Researcher: The target is a superoxide dismutase from Halanaerobiaceae: MAVEPKIFNFDDVKGISENQLNQHYQLYLGYINSLENIMTTLSTEEQTNYEYRGLKEGETYSLDGIVLHELYFANLGQTNVNPARELIWLINRDFGNYRNWLNDFMRTARVARGWAVLAYDYRDESLHNIMQNAHNVGVVWHAWPLLVLDVYEHAYMIDFGINKERYLGVFKQNIDWSIVNKRFYSLSPINL

The starting design is a nanobody: QVKLQESGGGLVQPGESLTLSCAVSVRNIDFAAMGWYRQAPGKQREMVASIIRGFLKLYLDSVKGRFTVSRDNTKNTVKLQMNSLKPEDTAIYYCNAILLPGDEIYDYWGQGTQVTVSS

In silico complex, binder last:
Amino acid sequence: MAVEPKIFNFDDVKGISENQLNQHYQLYLGYINSLENIMTTLSTEEQTNYEYRGLKEGETYSLDGIVLHELYFANLGQTNVNPARELIWLINRDFGNYRNWLNDFMRTARVARGWAVLAYDYRDESLHNIMQNAHNVGVVWHAWPLLVLDVYEHAYMIDFGINKERYLGVFKQNIDWSIVNKRFYSLSPINL
Amino acid sequence: QVKLQESGGGLVQPGESLTLSCAVSVRNIDFAAMGWYRQAPGKQREMVASIIRGFLKLYLDSVKGRFTVSRDNTKNTVKLQMNSLKPEDTAIYYCNAILLPGDEIYDYWGQGTQVTVSS
């Protein structure tokens, strides 16, 4: 199965350099290549159980690496779009207010080694800030991602060095709410 | 051109019920969200109830348990059942619909219908 890379326009991203964004995009392309190599190996070679476990772990690492980077790149940008009214309603219901949500999201991001994700959980019908310490660690299967923040060091080290807090501040100014709103209005009931 | 038309408003006594309905001028449009907002004199417009994708229902706290929002996809209408009406519910009620074609979000509003609950 060939995975086609998505193309992103970073013109509206402020405070993260073209060099940082381009190198990050090259890493994203690397996950696509790794997945294709893993799938080829799985289909053409016999493995020991030890080898098979390694390939299966790499499979989800690459799959989730692809998806999370695509979601992150898509929701980057300085726009004048506000969060959807109904999304704000859910944030108020589930976190008390927007500031409480944002503080909890940023706290989640500070402690995460990989990702912070605002998601709608279909099982409890509520919003959550989800911490992931790797692409394939901390995934919640009944949750639909709305806002994705990459906090791996590769996301900010070129521009910010060890100053993760300054990176988080810049990210807050680059949330493209038009994309988050589209994801919210694209929610679809799961019939299991 | 998408047009929304509200009906069912009127003057009622406290404790009575009304059903608001919102008709959409075109068929074969799958709205991402449909709902009801209200504006009392001197106040800002506020969300009363909304249905996202036909399943996620949101309600203003002061109407929860008294109002029920529903959507009839076969008639492409949204309704608001308003029970146990109070003078505080007096407002102009507006139908709202969100359309998500491709990469754009379109926000449509009706003209409004007056609901008056005698004090």
């Amino acid at each position: 199965m060939a995975v086609e890379p998505k193309i992103f326009n970073f013109d509206d991203v402020k405070g993260i350099s073209e060099n940082q964004l381009n190198q990050h995009y090259q890493l994203y392309l690397g996950y696509i290549n790794s997945l294709e190599n893993i799938m080829t190996t799985l289909s053409t070679e016999e493995q020991t159980n030890y080898e098979y476990r390694g390939l299966k772990e790499g499979e989800t690492y690459s799959l989730d690496g692809i998806v999370l980077h695509e979601l992150y790149f898509a929701n980057l940008g300085q726009t004048n779009v506000n969060p959807a009214r109904e999304l704000i309603w859910l944030i108020n219901r589930d976190f008390g207010n927007y500031r409480n949500w944002l503080n909890d999201f940023m706290r989640t991001a500070r402690v995460a080694r990989g990702w912070a994700v605002l998601a709608y959980d279909y099982r409890d019908e509520s919003l959550h800030n989800i911490m992931q310490n790797a692409h394939n660690v901390g995934v919640v299967w009944h949750a639909w991602p709305l806002l994705v923040l990459d906090v791996y060091e590769h996301a900010y080290m070129i521009d910010f060095g060890i100053n993760k807090e300054r990176y988080l501040g810049v990210f807050k100014q680059n949330i493209d709410w038009s994309i988050v709103n589209k994801r919210f209005y694209s929610l679809s009931p799961i019939n299991l | 051109q998408v047009k929304l038309q509200e009906s069912g408003g009127g003057l009622v006594q406290p404790g009575e019920s009304l059903t608001l309905s919102c008709a959409v001028s075109v068929r074969n449009i799958d709205f991402a969200a449909m709902g009801w907002y209200r504006q009392a004199p001197g106040k800002q417009r506020e969300m009363v109830a909304s249905i996202i994708r036909g399943f996620l229902k949101l309600y203003l706290d002061s109407v929860k348990g008294r109002f029920t929002v529903s959507r009839d996809n076969t008639k492409n209408t949204v309704k608001l059942q308003m029970n146990s009406l109070k003078p505080e519910d007096t407002a102009i009620y507006y139908c709202n619909a969100i359309l998500l074609p491709g990469d754009e979000i379109y926000d449509y509003w009706g003209q409004g219908t007056q609901v008056t609950v005698s004090s």

How does it sit?

Modeller: Structures and outcomes here are computed predictions, not measurements. Numbering is sequential along each chain, with no antibody scheme. The binder spans two helical stretches of the target. Its framework and CDRs meet Arg85, Glu86, Trp89 and Leu90 on one, while CDR1 and CDR3 gather around Tyr185 on the other. CDR2 also reaches the target's strand residue Tyr120 and loop residues Tyr122 and Leu187 to Pro189.

Researcher: Does the first trial, L100I in CDR3, disrupt association with the target?

Modeller: No, predicted association is essentially unaffected, so the start remains the working design. Leucine lies against the target's Lys182, Tyr185 and Ser186, and isoleucine gives up only Ser186. An equally large, equally greasy side chain seems to serve as well.

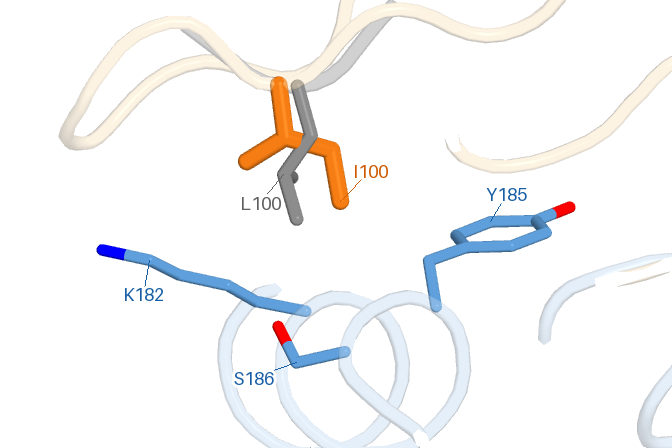
L100I beside the target's Lys182, Tyr185 and Ser186, with the old side chain gray, the new one orange and target residues blue. These views use one predicted model apiece and draw its polar contacts as dashes; the discussion ignores those that don't recur across predictions.

Researcher: Describe the change in predicted affinity from A33V/I52Y/Y59W.

Modeller: It falls sharply, and the binder can no longer be placed reliably. In CDR1, Ala33 lay against the target's Tyr185. In CDR2, Ile52 met Glu86 and Phe184, while Tyr59 grazed Trp89. Every substitution adds bulk, so crowding is plausible, but none can be singled out.

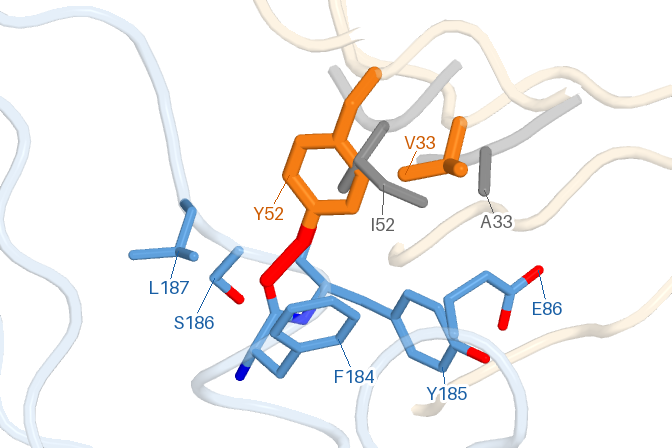
I52Y and A33V near the target's Glu86, Phe184 and Tyr185.

Researcher: Tell me plainly whether A33S helps or harms binding.

Modeller: It is predicted to help, and joins the working design. Serine keeps alanine's contact with the target's Tyr185, and the binder's Arg53 gains contacts with Tyr185 and Ser186 and a hydrogen bond to Ser188. The small polar side chain may let neighbouring CDR2 settle better.

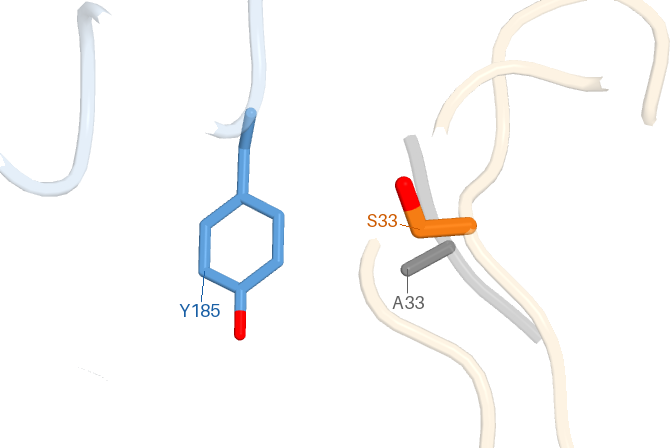
A33S beside the target's Tyr185.

Researcher: Does S50N/L58I/D103S disrupt association?

Modeller: Yes, predicted association is badly disrupted. In CDR2, Asn50 hydrogen-bonds to the target's Glu86, which serine only brushed, but Ile58 loses leucine's contact with that glutamate. In CDR3, position 103 loses its backbone hydrogen bond to Lys182. The binder's Arg53 also lets go of Leu187 and Ser188, losses that may outweigh the new bond.

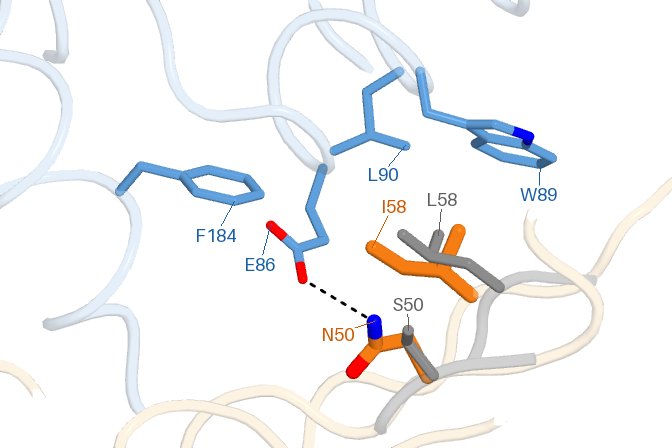
L58I and S50N near the target's Glu86, Trp89 and Leu90.

Researcher: How does predicted affinity change with L56K/L100K/I105L?

Modeller: It drops steeply, leaving no dependable binding arrangement. CDR2's Leu56 rested on the target's Tyr120, while CDR3's Leu100 and Ile105 met Tyr185, the latter also Asn181 and Lys182. Putting charges into hydrophobic contacts, one near the target's own lysine, could be costly, though the reshaping at 105 may contribute.

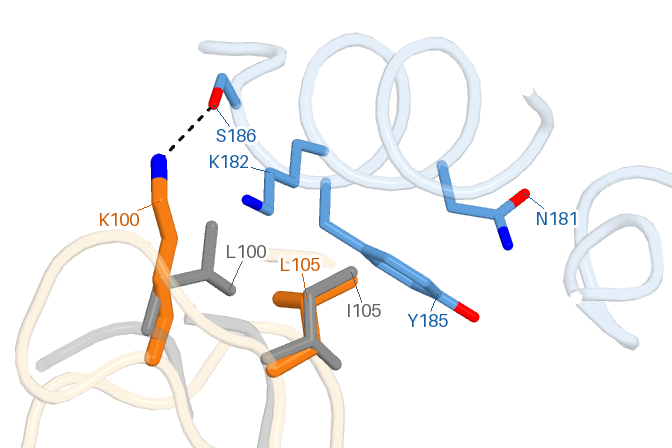
I105L and L100K near the target's Asn181, Lys182 and Tyr185.

Researcher: Does F55I/D107Y help or harm?

Modeller: It harms predicted binding. CDR2's Phe55 spans the target's Tyr120, Tyr122 and Leu187 to Pro189, whereas isoleucine reaches only Pro189. In CDR3, Tyr107 trades aspartate's salt bridge with Arg85 for packing and a hydrogen bond to that arginine's backbone. The binder's Tyr37 also loses Arg85 and Glu86. Either substitution could be responsible.

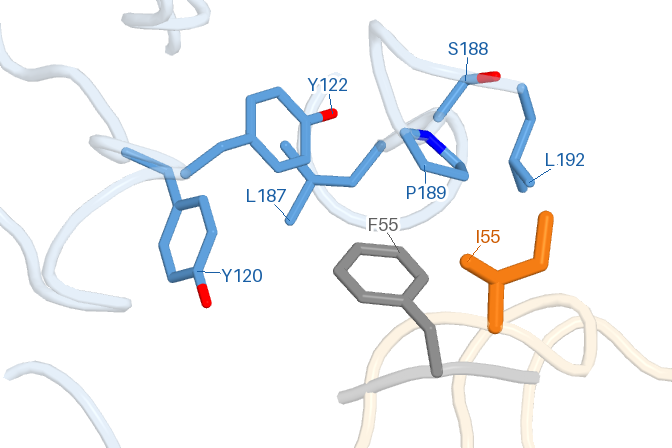
F55I among the target's Tyr120, Tyr122, Leu187, Ser188 and Pro189.

Researcher: Is association disrupted by D103G?

Modeller: No, it is predicted to be about the same, and the substitution is set aside. The backbone hydrogen bond to the target's Lys182 goes, but the binder's neighbouring Glu104 forms a salt bridge with that lysine, which may compensate.

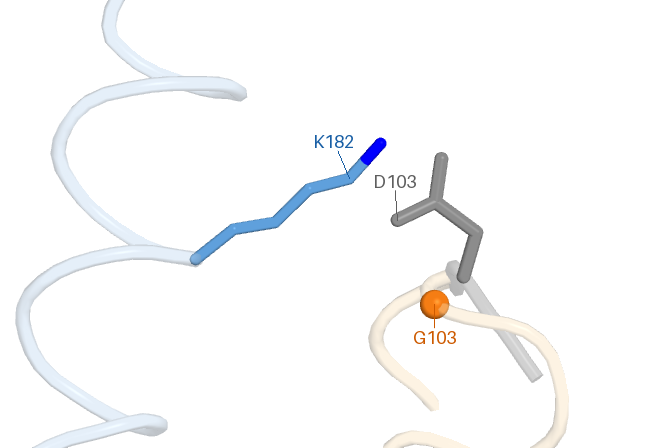
D103G beside the target's Lys182.

Researcher: What happens to predicted affinity with Y59L?

Modeller: It holds steady, so the working design stays as it is. Tyrosine and leucine both merely skim the target's Trp89, suggesting that the interface asks little of this position.

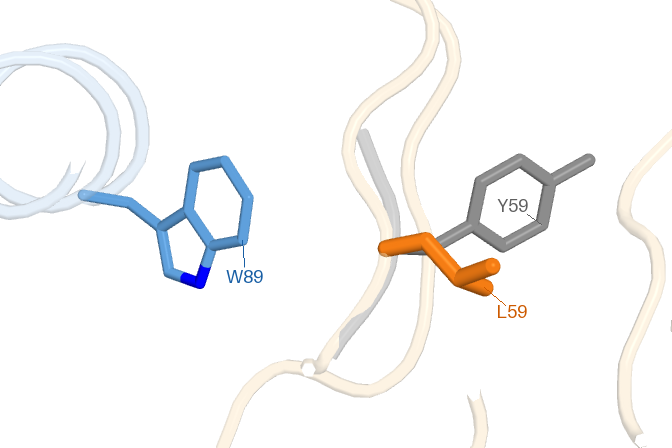
Y59L beside the target's Trp89.

Researcher: Plainly, does L56Y help or harm?

Modeller: It does great harm to predicted binding, and no trustworthy complex emerges. Leucine lay against the target's Tyr120. Since this substitution comes alone, position 56 is responsible, perhaps because a rigid ring with a hydroxyl cannot fit where leucine did.

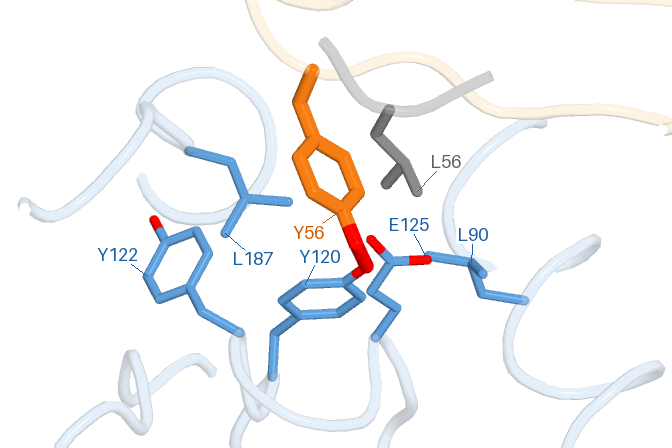
L56Y near the target's Leu90, Tyr120, Tyr122 and Leu187.

Researcher: Does I52Y/L58F/N96Y disrupt association?

Modeller: Yes, severely in the prediction, with the binder's placement left uncertain. Ile52 met the target's Glu86, Phe184 and Tyr185, Leu58 met Glu86, Trp89 and Leu90, and CDR3's Asn96 hydrogen-bonded to Arg85. The aromatic rings may overfill these sites. I52Y has now featured in two collapses, though never alone.

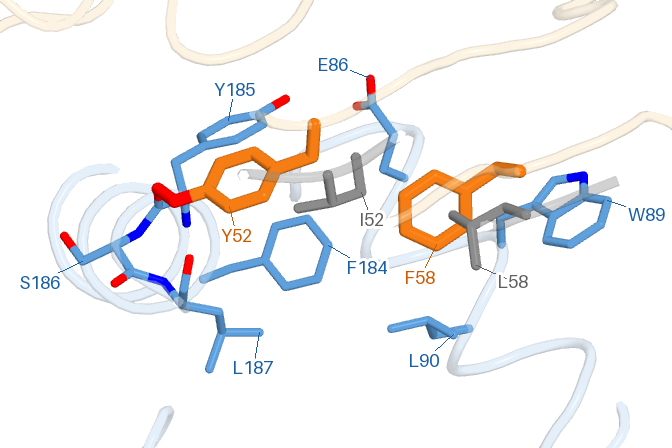
I52Y and L58F near the target's Glu86, Trp89, Leu90, Phe184 and Tyr185.

Researcher: Describe what I98M, in CDR3, does to predicted affinity.

Modeller: It falls. Methionine still touches the target's Tyr185, as isoleucine did, but the binder's Ser33 and Arg53 lose their packing there, even as Ser33 and Ser50 gain hydrogen bonds to Glu86. Isoleucine's stiffer, branched shape may better organise the cluster around that ring.

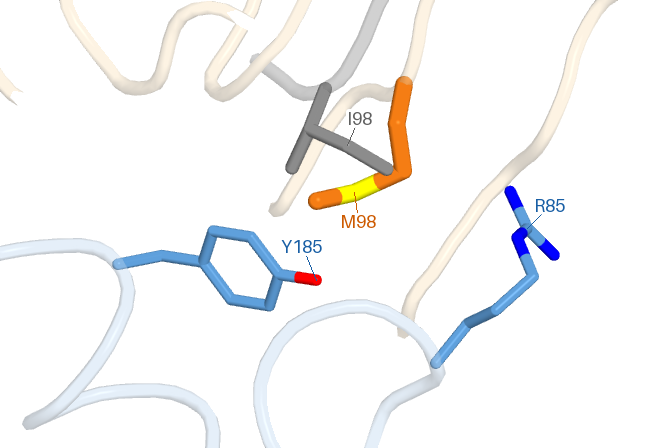
I98M near the target's Arg85 and Tyr185.

Researcher: Is R53S/D107W a help or a harm?

Modeller: A large predicted harm, with no credible docked structure. CDR2's Arg53 ran along the target's Tyr185 to Leu187, hydrogen-bonding to the Leu187 backbone and Ser188. Serine is probably too short for that, and tryptophan cannot keep Asp107's salt bridge with Arg85. Their shares of the damage are unknown.

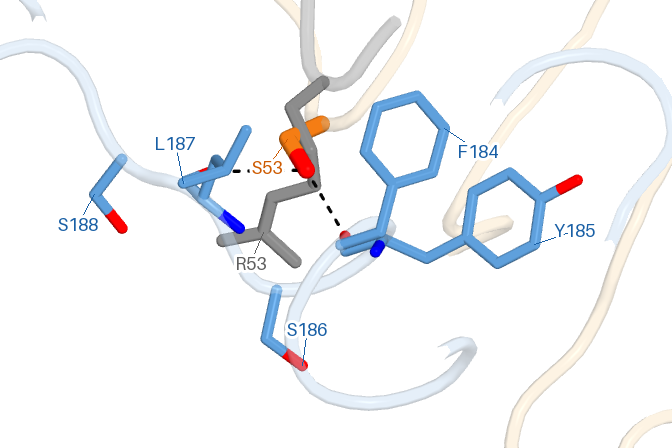
R53S beside the target's Phe184 to Ser188.

Researcher: Does A32P/Y59L/D103G disrupt association?

Modeller: No, predicted association is promoted, and all three enter the working design. In CDR1, Pro32 rests against the target's Tyr185, where alanine had no steady contact. Leu59 still skims Trp89, Gly103 gives up the backbone bond to Lys182, and the binder's Ser33 and Ser50 gain hydrogen bonds to Glu86. Y59L and D103G were each neutral alone, which points to proline, perhaps by stiffening the loop, though a joint effect remains possible.

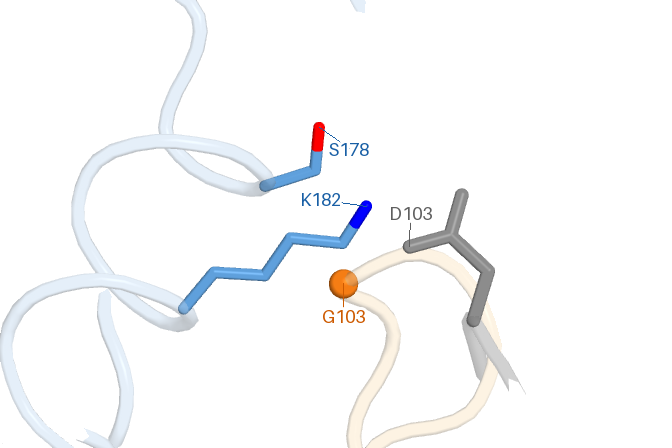
D103G near the target's Ser178 and Lys182, with the old binder laid onto the new pose.

Researcher: How does predicted affinity respond to L56I/L100V?

Modeller: It rises greatly, and both are carried forward. Ile56 keeps the target's Tyr120 but loses Phe184, and Val100 keeps Tyr185 but loses Asn181 and Lys182. Meanwhile the binder's Arg53 regains packing with Tyr185 and a hydrogen bond to the Leu187 backbone. Compact, branched side chains may allow better seating, but the contacts hardly explain so large a gain, and neither substitution can claim it alone.

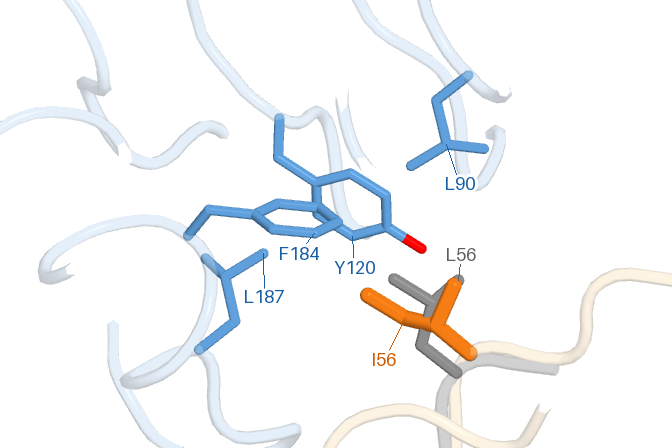
L56I near the target's Leu90, Tyr120, Phe184 and Leu187.

Researcher: Tell me whether F55H helps or harms.

Modeller: It harms predicted binding greatly. Histidine keeps only the target's Pro189 from the patch phenylalanine covered, and the binder's Arg53 loses Leu187. Isoleucine retreated in the same way, so this patch seems to need a ring that is both broad and hydrophobic.

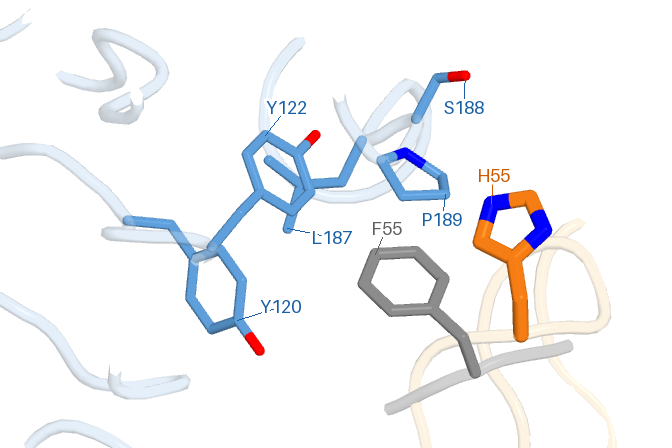
F55H among the target's Tyr120, Tyr122, Leu187, Ser188 and Pro189.

Researcher: Does S33E/I56F/G103L disrupt association?

Modeller: Yes, the predicted disruption is large. Glu33 replaces serine's hydrogen bond to the target's Glu86 with a nearby like charge. Phe56 spreads from Tyr120 across the patch Phe55 covers in the working design. Leu103 meets Ser178, Ile179 and Lys182, but loses glycine's backbone bond to Asn181. Repulsion and a displaced CDR2 are both plausible causes, despite the added contacts.

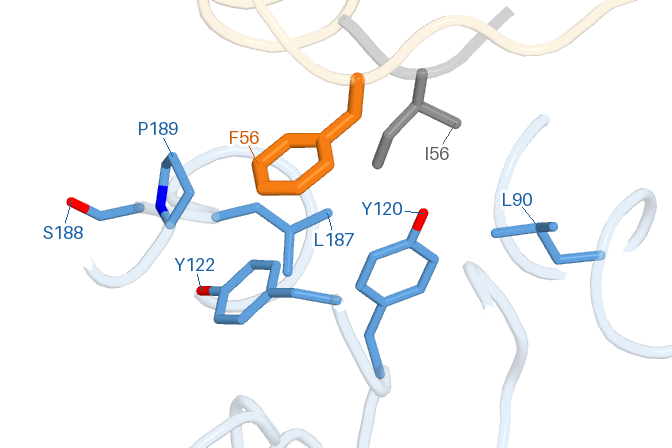
I56F near the target's Tyr120, Tyr122 and Leu187 to Pro189.

Researcher: Which design comes out best overall?

Modeller: The one carrying A32P/A33S/L56I/Y59L/L100V/D103G. It has a confidently modelled interface and is predicted to bind far better than the start.

Its sequence is: QVKLQESGGGLVQPGESLTLSCAVSVRNIDFPSMGWYRQAPGKQREMVASIIRGFIKLLLDSVKGRFTVSRDNTKNTVKLQMNSLKPEDTAIYYCNAILVPGGEIYDYWGQGTQVTVSS

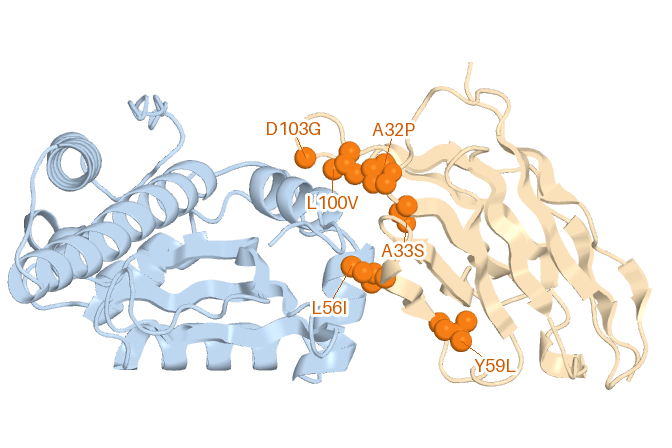
The final complex, with the target pale blue, the binder pale orange and side chains that differ from the start as orange spheres.

Researcher: What does this target want from a binder?

Modeller: The predictions favor surrounding the target's Tyr185 with compact hydrophobic side chains: the binder's Pro32, Ile52, Val100 and Ile105, with isoleucine preferred to methionine at 98. They favor Phe55 across the target's Tyr120, Tyr122 and Leu187 to Pro189, flanked by an aliphatic residue at 56 and by Arg53, which hydrogen-bonds to the target's backbone.

The target's Arg85 and Glu86 suit polar partners: the binder's Asp107, Asn96 and Tyr37 for the arginine, and small, neutral Ser33 and Ser50 for the glutamate. The binder's Met47 and Leu58 cover Trp89, while positions 59 and 103 tolerate some change.

The clearest things to avoid are histidine at 55 and tyrosine at 56. Combined substitutions also caution, less firmly, against aromatics at 52, 58, 96 or 107, lysine at 56 or 100, shortening Arg53, and an acid facing the target's Glu86.